Scientist: The target is a Pseudomonadota 4-hydroxy-4-methyl-2-oxoglutarate aldolase, with this sequence: MDNRFNFSVPDICDDHADKVQVSNLRLQSFGGNDTFSGPIETINCPDDNSLVKEILNTPGKNRVLVIDAKGVSHASMVGDQIAAKAESNNWNGIVVNGYVRDTEVLKTIPLGIYAIGSIPKKTDKHGLGSIGNDVFVGGILIQSGNWLYIDSNGWVIAKNELKF

The starting design is a 68-residue minibinder: SYEIFKEGETPEEKEMTVLAILKEAKEAGNKEEVNDLTWELSFGFHAAKTDEEKLKVIESMLKEIGLI

The two are predicted to dock like this:
């Protein structure tokens, strides 16, 4: 019985070096859960969060959504309403190459949320982007179905679920 | 093999070229095999510590997929 929330990323790097890639993108925790893991779903949405809203409104099945917004810093990809829906739909977490908002509310939600930072403005919703395609984030090519492990030390990607 | 790389490309640019070839193969239908090759290339390249090691990873992948 593995605990998807009970691990140490430094220990993973020590014990599973041959199975993980360490991302060089430094992220901050905005959610109520600082440590989480799960199978990855990917989304590419450089300046449009309509697909983010759509996918997080579907059953999460304990997945982690990796949002590649290409580091766009003038508008947020995730706010309080989207995060609340993700939590209620059983997503384990959200990792954003981009920005979030409503940080005081996000911290109260029992969901993993990591992002570059916060910005108060929301992005437009024009249906742009793609779901399930490979994304290149933090020096790593990340595929849907890979596994993500994250804590306050950083994050790693594995091809498959790690066995502790 | 000369035709897929431009003269003077960095190892990183060469990796991106091979990743693009694998992406096209994935769209053509061999998803599971191509995903495995994609991981293998990305992992090996990311683990390499010198430009020479990176180039060996790229050459090994090209040989494995039949381009050299």
């Amino acid at each position: 019985m593995d605990n998807r929330f009970n691990f140490s990323v430094p220990d993973i790097c020590d014990d599973h070096a041959d199975k993980v890639q360490v991302s060089n993108l430094r992220l901050q925790s905005f959610g109520g859960n600082d440590t989480f893991s799960g199978p990855i779903e990917t989304i590419n949405c450089p300046d449009d969060n309509s697909l983010v809203k759509e996918i997080l409104n579907t059953p999460g099945k304990n997945r982690v959504l990796v949002i590649d917004a290409k580091g766009v810093s003038h508008a947020s990809m995730v706010g309080d309403q989207i995060a609340a829906k993700a939590e209620s739909n059983n997503w384990n977490g959200i990792v954003v190459n981009g920005y979030v908002r409503d940080t005081e509310v996000l911290k109260t939600i029992p969901l993993g949320i990591y992002a570059i930072g916060s910005i108060p403005k929301k992005t437009d919703k024009h249906g742009l982007g793609s779901i399930g395609n490979d994304v290149f984030v933090g020096g790593i090519l990340i595929q849907s179905g890979n596994w993500l492990y994250i804590d306050s030390n950083g994050w790693v990607i594995a091809k498959n679920e790690l066995k502790f | 093999s000369y035709e897929i790389f431009k003269e003077g490309e960095t190892p990183e640019e060469k990796e991106m070229t091979v990743l693009a070839i694998l992406k096209e193969a994935k769209e053509a239908g061999n998803k599971e095999e191509v995903n495995d090759l994609t991981w293998e290339l990305s992992f090996g390249f990311h683990a390499a510590k010198t430009d020479e090691e990176k180039l060996k990873v790229i050459e090994s992948m090209l040989k494995e997929i039949g381009l050299i």

How does it sit on the target?

Colleague: The structures and binding effects here are all computed, and would need experiments to confirm them. On the binder's first helix, Leu19 rests against target Leu141, and Lys26 forms a salt bridge with target Asp134. On its second helix, Asn35 and Thr38 meet target Gln143, Asp36 pairs with target Lys159, and Trp39 lies against target Gln21, Asn146, Ile157, Ala158 and Lys159. Further along, binder Ser42, Phe43 and His46 gather around target Gln21.

Scientist: How would you characterise the binder mutation Lys26 to Arg?

Colleague: Predicted binding is about unchanged. Both side chains are positive and form the salt bridge with target Asp134, so they seem to do the same job. The parent, meaning the best design so far, keeps Lys26.

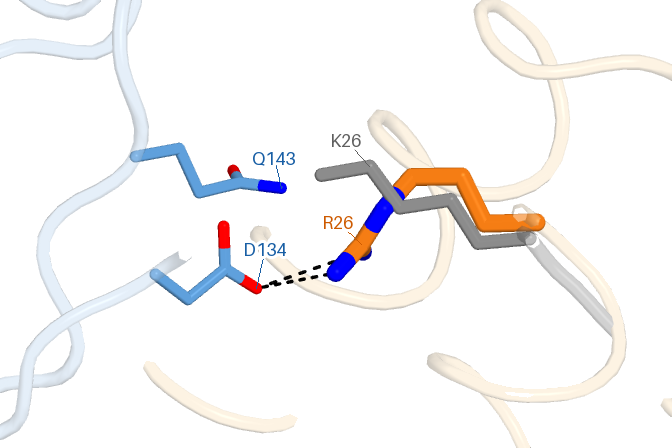
Lys26 to Arg, with the old side chain in gray, the new one in orange, and target Asp134 and Gln143 in blue. Only one of the repeated predictions is pictured each time, with dashes for its possible hydrogen bonds; the text goes by what most predictions agree on, which may be fewer bonds.

Scientist: Does His46 to Asn improve binding?

Colleague: Yes, in the prediction. Histidine leans on target Gln21 and hydrogen-bonds to the backbone of target Val22. Asparagine instead hydrogen-bonds to Gln21 and the backbone of target Gly139, suggesting that a compact amide suits these polar partners better. This mutant becomes the parent.

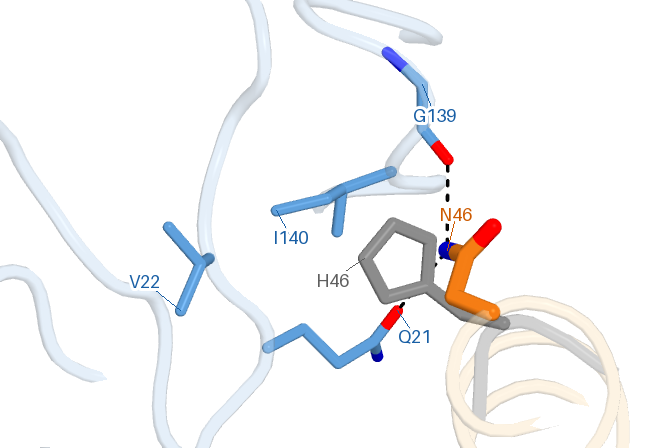
His46 to Asn, beside target Gln21, Val22, Gly139 and Ile140.

Scientist: What affinity change is expected for Asn35 to His?

Colleague: A decrease. Histidine still touches target Gln143 and reaches the backbone of target Ser144, but its hydrogen bond to Gln143 comes from the binder's backbone. The bond made by asparagine's side chain may be worth more, and Asn35 stays.

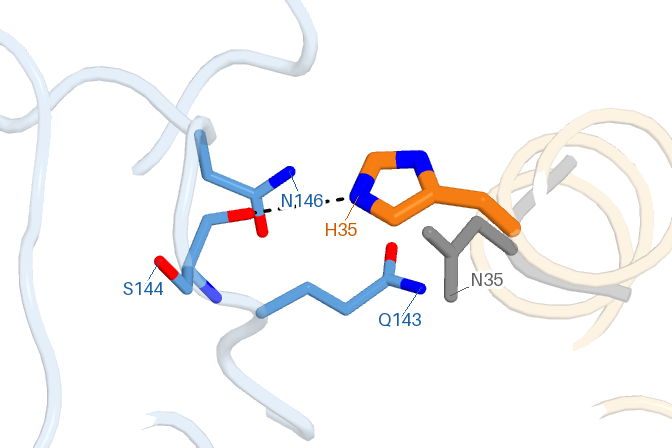
Asn35 to His, near target Gln143, Ser144 and Asn146.

Scientist: Is it true that Ser42 to Gln would leave binding unaffected?

Colleague: No, predicted binding drops. Glutamine keeps serine's hydrogen bonds to target Gln21 and the backbone of target Leu141, and also presses against Leu141. However, binder Met16 loses touch with target Phe136, and binder Thr38 with Leu141. The longer side chain may nudge the helices out of place.

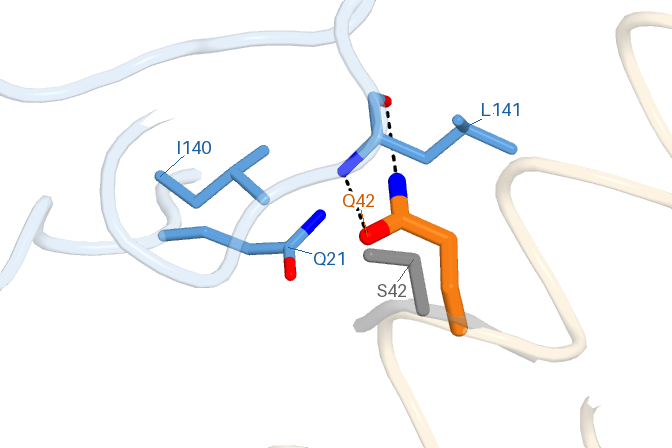
Ser42 to Gln, with target Gln21, Ile140 and Leu141.

Scientist: What is the binding outcome of Trp39 to Tyr?

Colleague: Modelled binding is greatly impaired. Tyrosine retains target Asn146, Ala158 and Lys159, adding a hydrogen bond to the Lys159 backbone, but gives up target Gln21 and Ile157. Elsewhere, binder Met16 leaves target Phe136, and target Gln143 loses its hydrogen bond from binder Asn35 and its contact with binder Thr38. The smaller ring apparently cannot span the same surface.

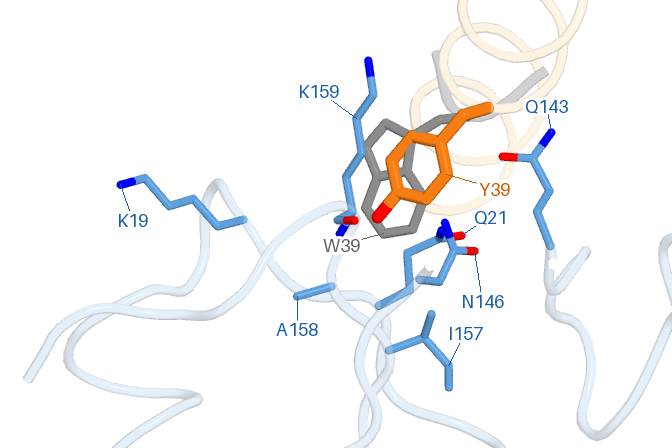
Trp39 to Tyr, among target residues including Gln21, Asn146, Ile157 and Lys159.

Scientist: Does Ser42 to Tyr strengthen binding?

Colleague: No, it is predicted to make binding far worse. Serine hydrogen-bonds to target Gln21 and Leu141, whereas this mutant cannot be placed reliably on the target. The ring may be too bulky, though there are no trustworthy contacts to confirm that.

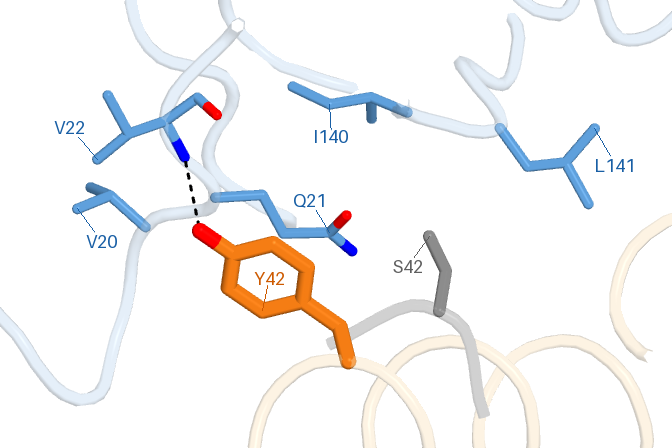
Ser42 to Tyr, near target Val20, Gln21, Val22, Ile140 and Leu141.

Scientist: How is affinity expected to change with Glu15 to Gln?

Colleague: It is expected to increase. Glutamate, on the first helix, has no lasting contact with the target, and glutamine only grazes target Phe136, so the contacts explain little. Removing a negative charge near that aromatic ring might help. Gln15 joins Asn46 in the parent.

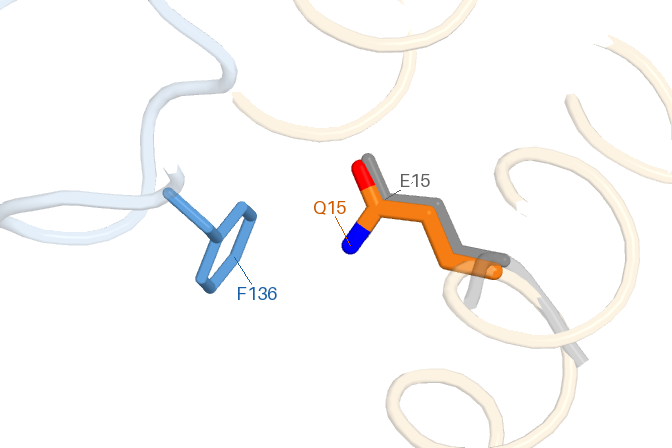
Glu15 to Gln, beside target Phe136.

Scientist: Would Trp39 to His leave binding as it is?

Colleague: No, computed binding falls sharply, and no dependable bound arrangement emerges. Histidine is smaller and more polar than tryptophan, and probably cannot cover the patch from target Gln21 across to Lys159.

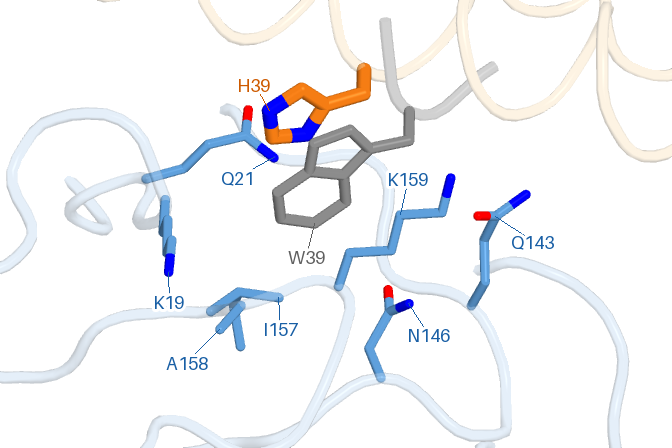
Trp39 to His, with target residues including Gln21, Ile157, Ala158 and Lys159.

Scientist: How would you describe the effect of Trp39 to Met?

Colleague: Predicted binding is severely impaired, and again the mutant's position on the target is uncertain. Methionine is hydrophobic but narrow and flexible, which suggests that tryptophan's broad, flat shape matters as well as its greasiness. The parent keeps Trp39.

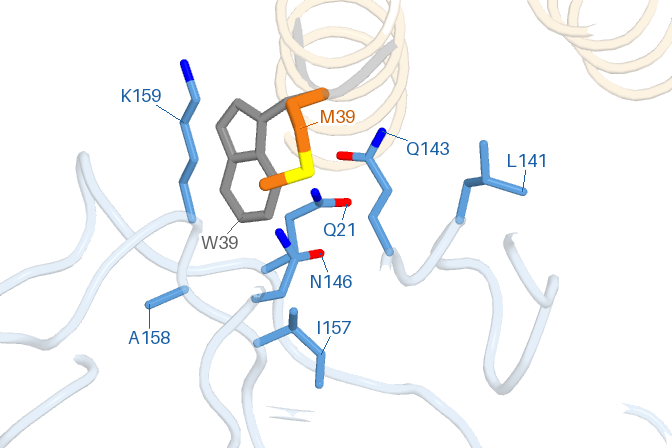
Trp39 to Met, laid onto the parent's pose, near target Gln21, Asn146, Ile157 and Lys159.

Scientist: Does Leu19 to Lys improve binding?

Colleague: No, modelled binding gets worse. In the parent, leucine touches target Phe136 and Leu141, while lysine keeps only Leu141. Binder Leu41 and Ser42 gain packing against Leu141, and binder Lys26 replaces Asn35 in hydrogen-bonding to target Gln143. That seems too little to offset losing the Phe136 contact and putting a charge on a hydrophobic patch.

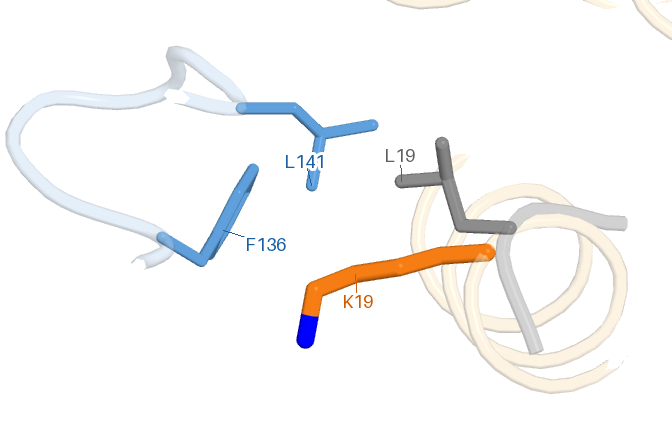
Leu19 to Lys, with target Phe136 and Leu141.

Scientist: What is the expected affinity change for Val18 to Leu?

Colleague: None to speak of. Neither side chain engages the target consistently from this spot on the first helix, so the swap probably leaves the interface alone. Val18 stays.

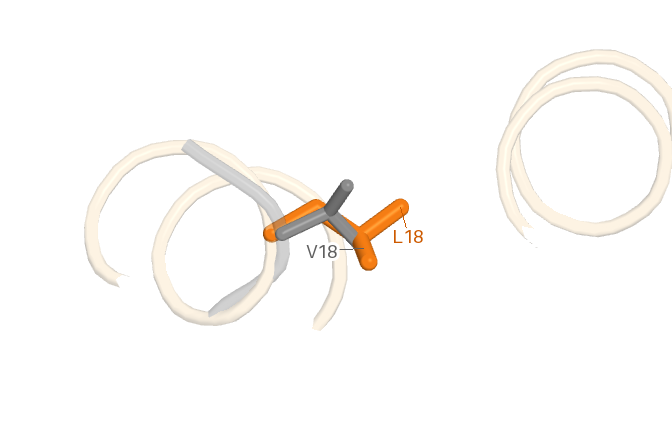
Val18 to Leu, with no target residue close enough to draw.

Scientist: Is binding unaffected by Ser42 to Thr?

Colleague: No, it is predicted to drop steeply. Threonine keeps the hydrogen bond to target Gln21 but loses the one to the backbone of target Leu141, and binder Trp39 parts from target Asn146. It adds only a methyl group, but branching so near the backbone may stop the hydroxyl from lining up.

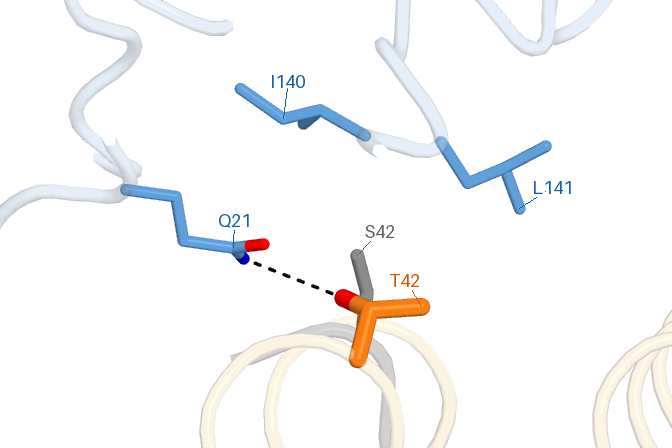
Ser42 to Thr, beside target Gln21, Ile140 and Leu141.

Scientist: How does binding fare with Thr38 to His?

Colleague: It is badly impaired in the prediction. Threonine nestles against target Leu141 and Gln143. Histidine keeps Leu141 and gains a hydrogen bond to target Asp134, but loses Gln143. The new bond apparently cannot replace the smaller residue's fit.

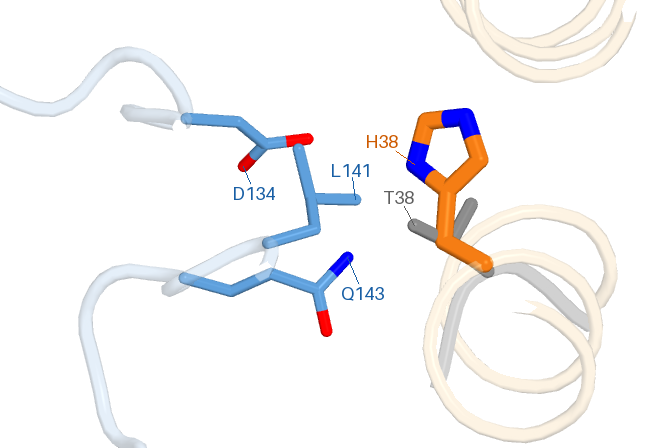
Thr38 to His, near target Asp134, Leu141 and Gln143.

Scientist: Does Ser42 to Leu help binding?

Colleague: No, computed binding is much worse, with no convincing placement on the target. Leucine's side chain cannot make serine's hydrogen bonds to target Gln21 and Leu141, and its bulk probably crowds the site too.

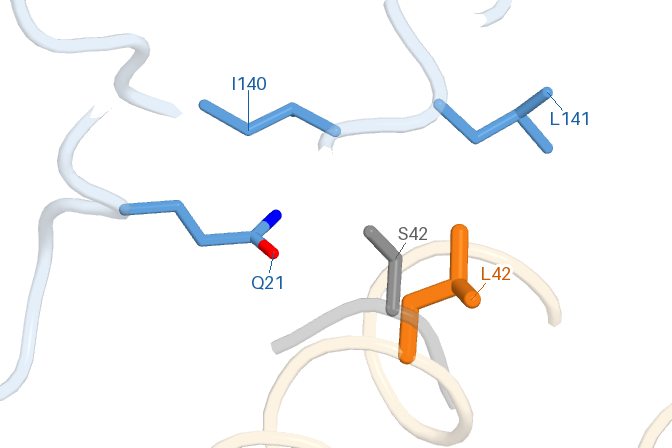
Ser42 to Leu, with target Gln21, Ile140 and Leu141.

Scientist: What change in affinity should we expect from Leu19 to Trp?

Colleague: A predicted increase. Tryptophan keeps leucine's contacts with target Phe136 and Leu141 and extends to target Asp134 and Val135. Binder Leu41 and Ser42 also settle against Leu141. This patch seems to have room for a larger nonpolar surface, and Trp19 is carried forward in the parent.

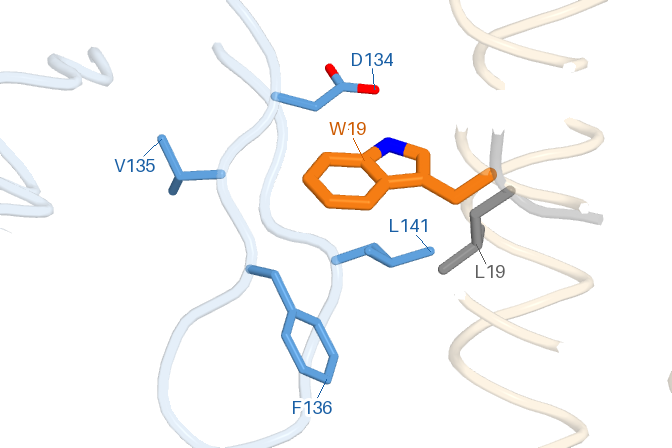
Leu19 to Trp, beside target Asp134, Val135, Phe136 and Leu141.

Scientist: Is it true that Ser42 to Asn would make no difference to binding?

Colleague: No, modelled binding drops. Asparagine preserves serine's contacts with target Gln21 and Leu141, adds a hydrogen bond to the backbone of target Gly139, and touches target Ile140. But binder Leu41 loses Leu141, and binder Phe43 loses target Val20. As with glutamine, local gains seem to come at the neighbours' expense, so Ser42 stays.

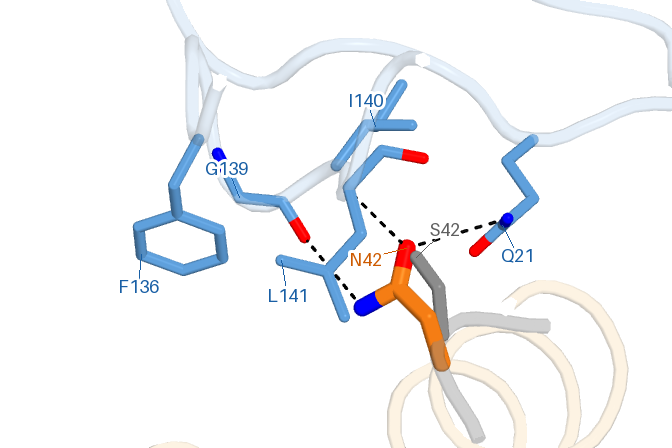
Ser42 to Asn, among target Gln21, Phe136, Gly139, Ile140 and Leu141.

Scientist: Which design comes out best overall?

Colleague: The one combining His46 to Asn, Glu15 to Gln and Leu19 to Trp. It is predicted to bind far better than the starting design, and its interface is modelled with confidence. Its sequence is: SYEIFKEGETPEEKQMTVWAILKEAKEAGNKEEVNDLTWELSFGFNAAKTDEEKLKVIESMLKEIGLI

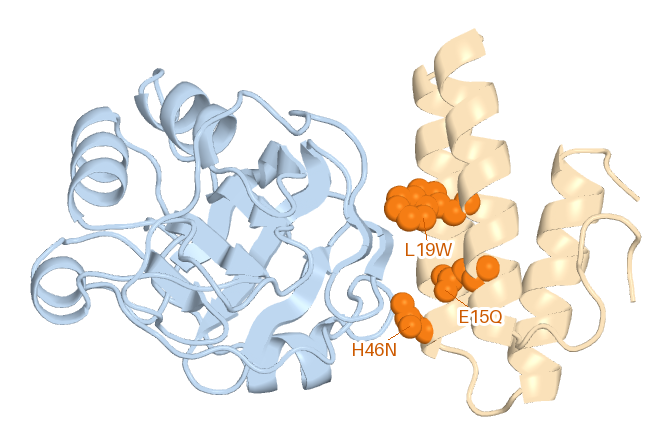
The whole final complex, with the target in pale blue, the binder in pale orange, and the side chains that differ from the start as orange spheres.

Scientist: So what does this target want from a binder?

Colleague: The predictions favor broad aromatic side chains at binder positions 19 and 39. Trp19 covers the patch around target Phe136 and Leu141, while Trp39 spans target Gln21, Asn146 and Ile157 through Lys159. They also favor compact polar residues along the second helix: Ser42 bonding to target Gln21 and the Leu141 backbone, Asn46 to target Gln21 and the Gly139 backbone, and Asn35 and Thr38 meeting target Gln143.

At binder position 26, either lysine or arginine can pair with target Asp134, and at 15 neutral glutamine is preferred to glutamate. Binder Met16, Asp36, Leu41 and Phe43 also make contact, though no mutant tests them.

The predictions argue against shrinking Trp39, putting lysine at 19, placing histidine at 35 or 38, or enlarging Ser42 even by a methyl group. They also caution against accepting a new hydrogen bond at the cost of the surrounding packing.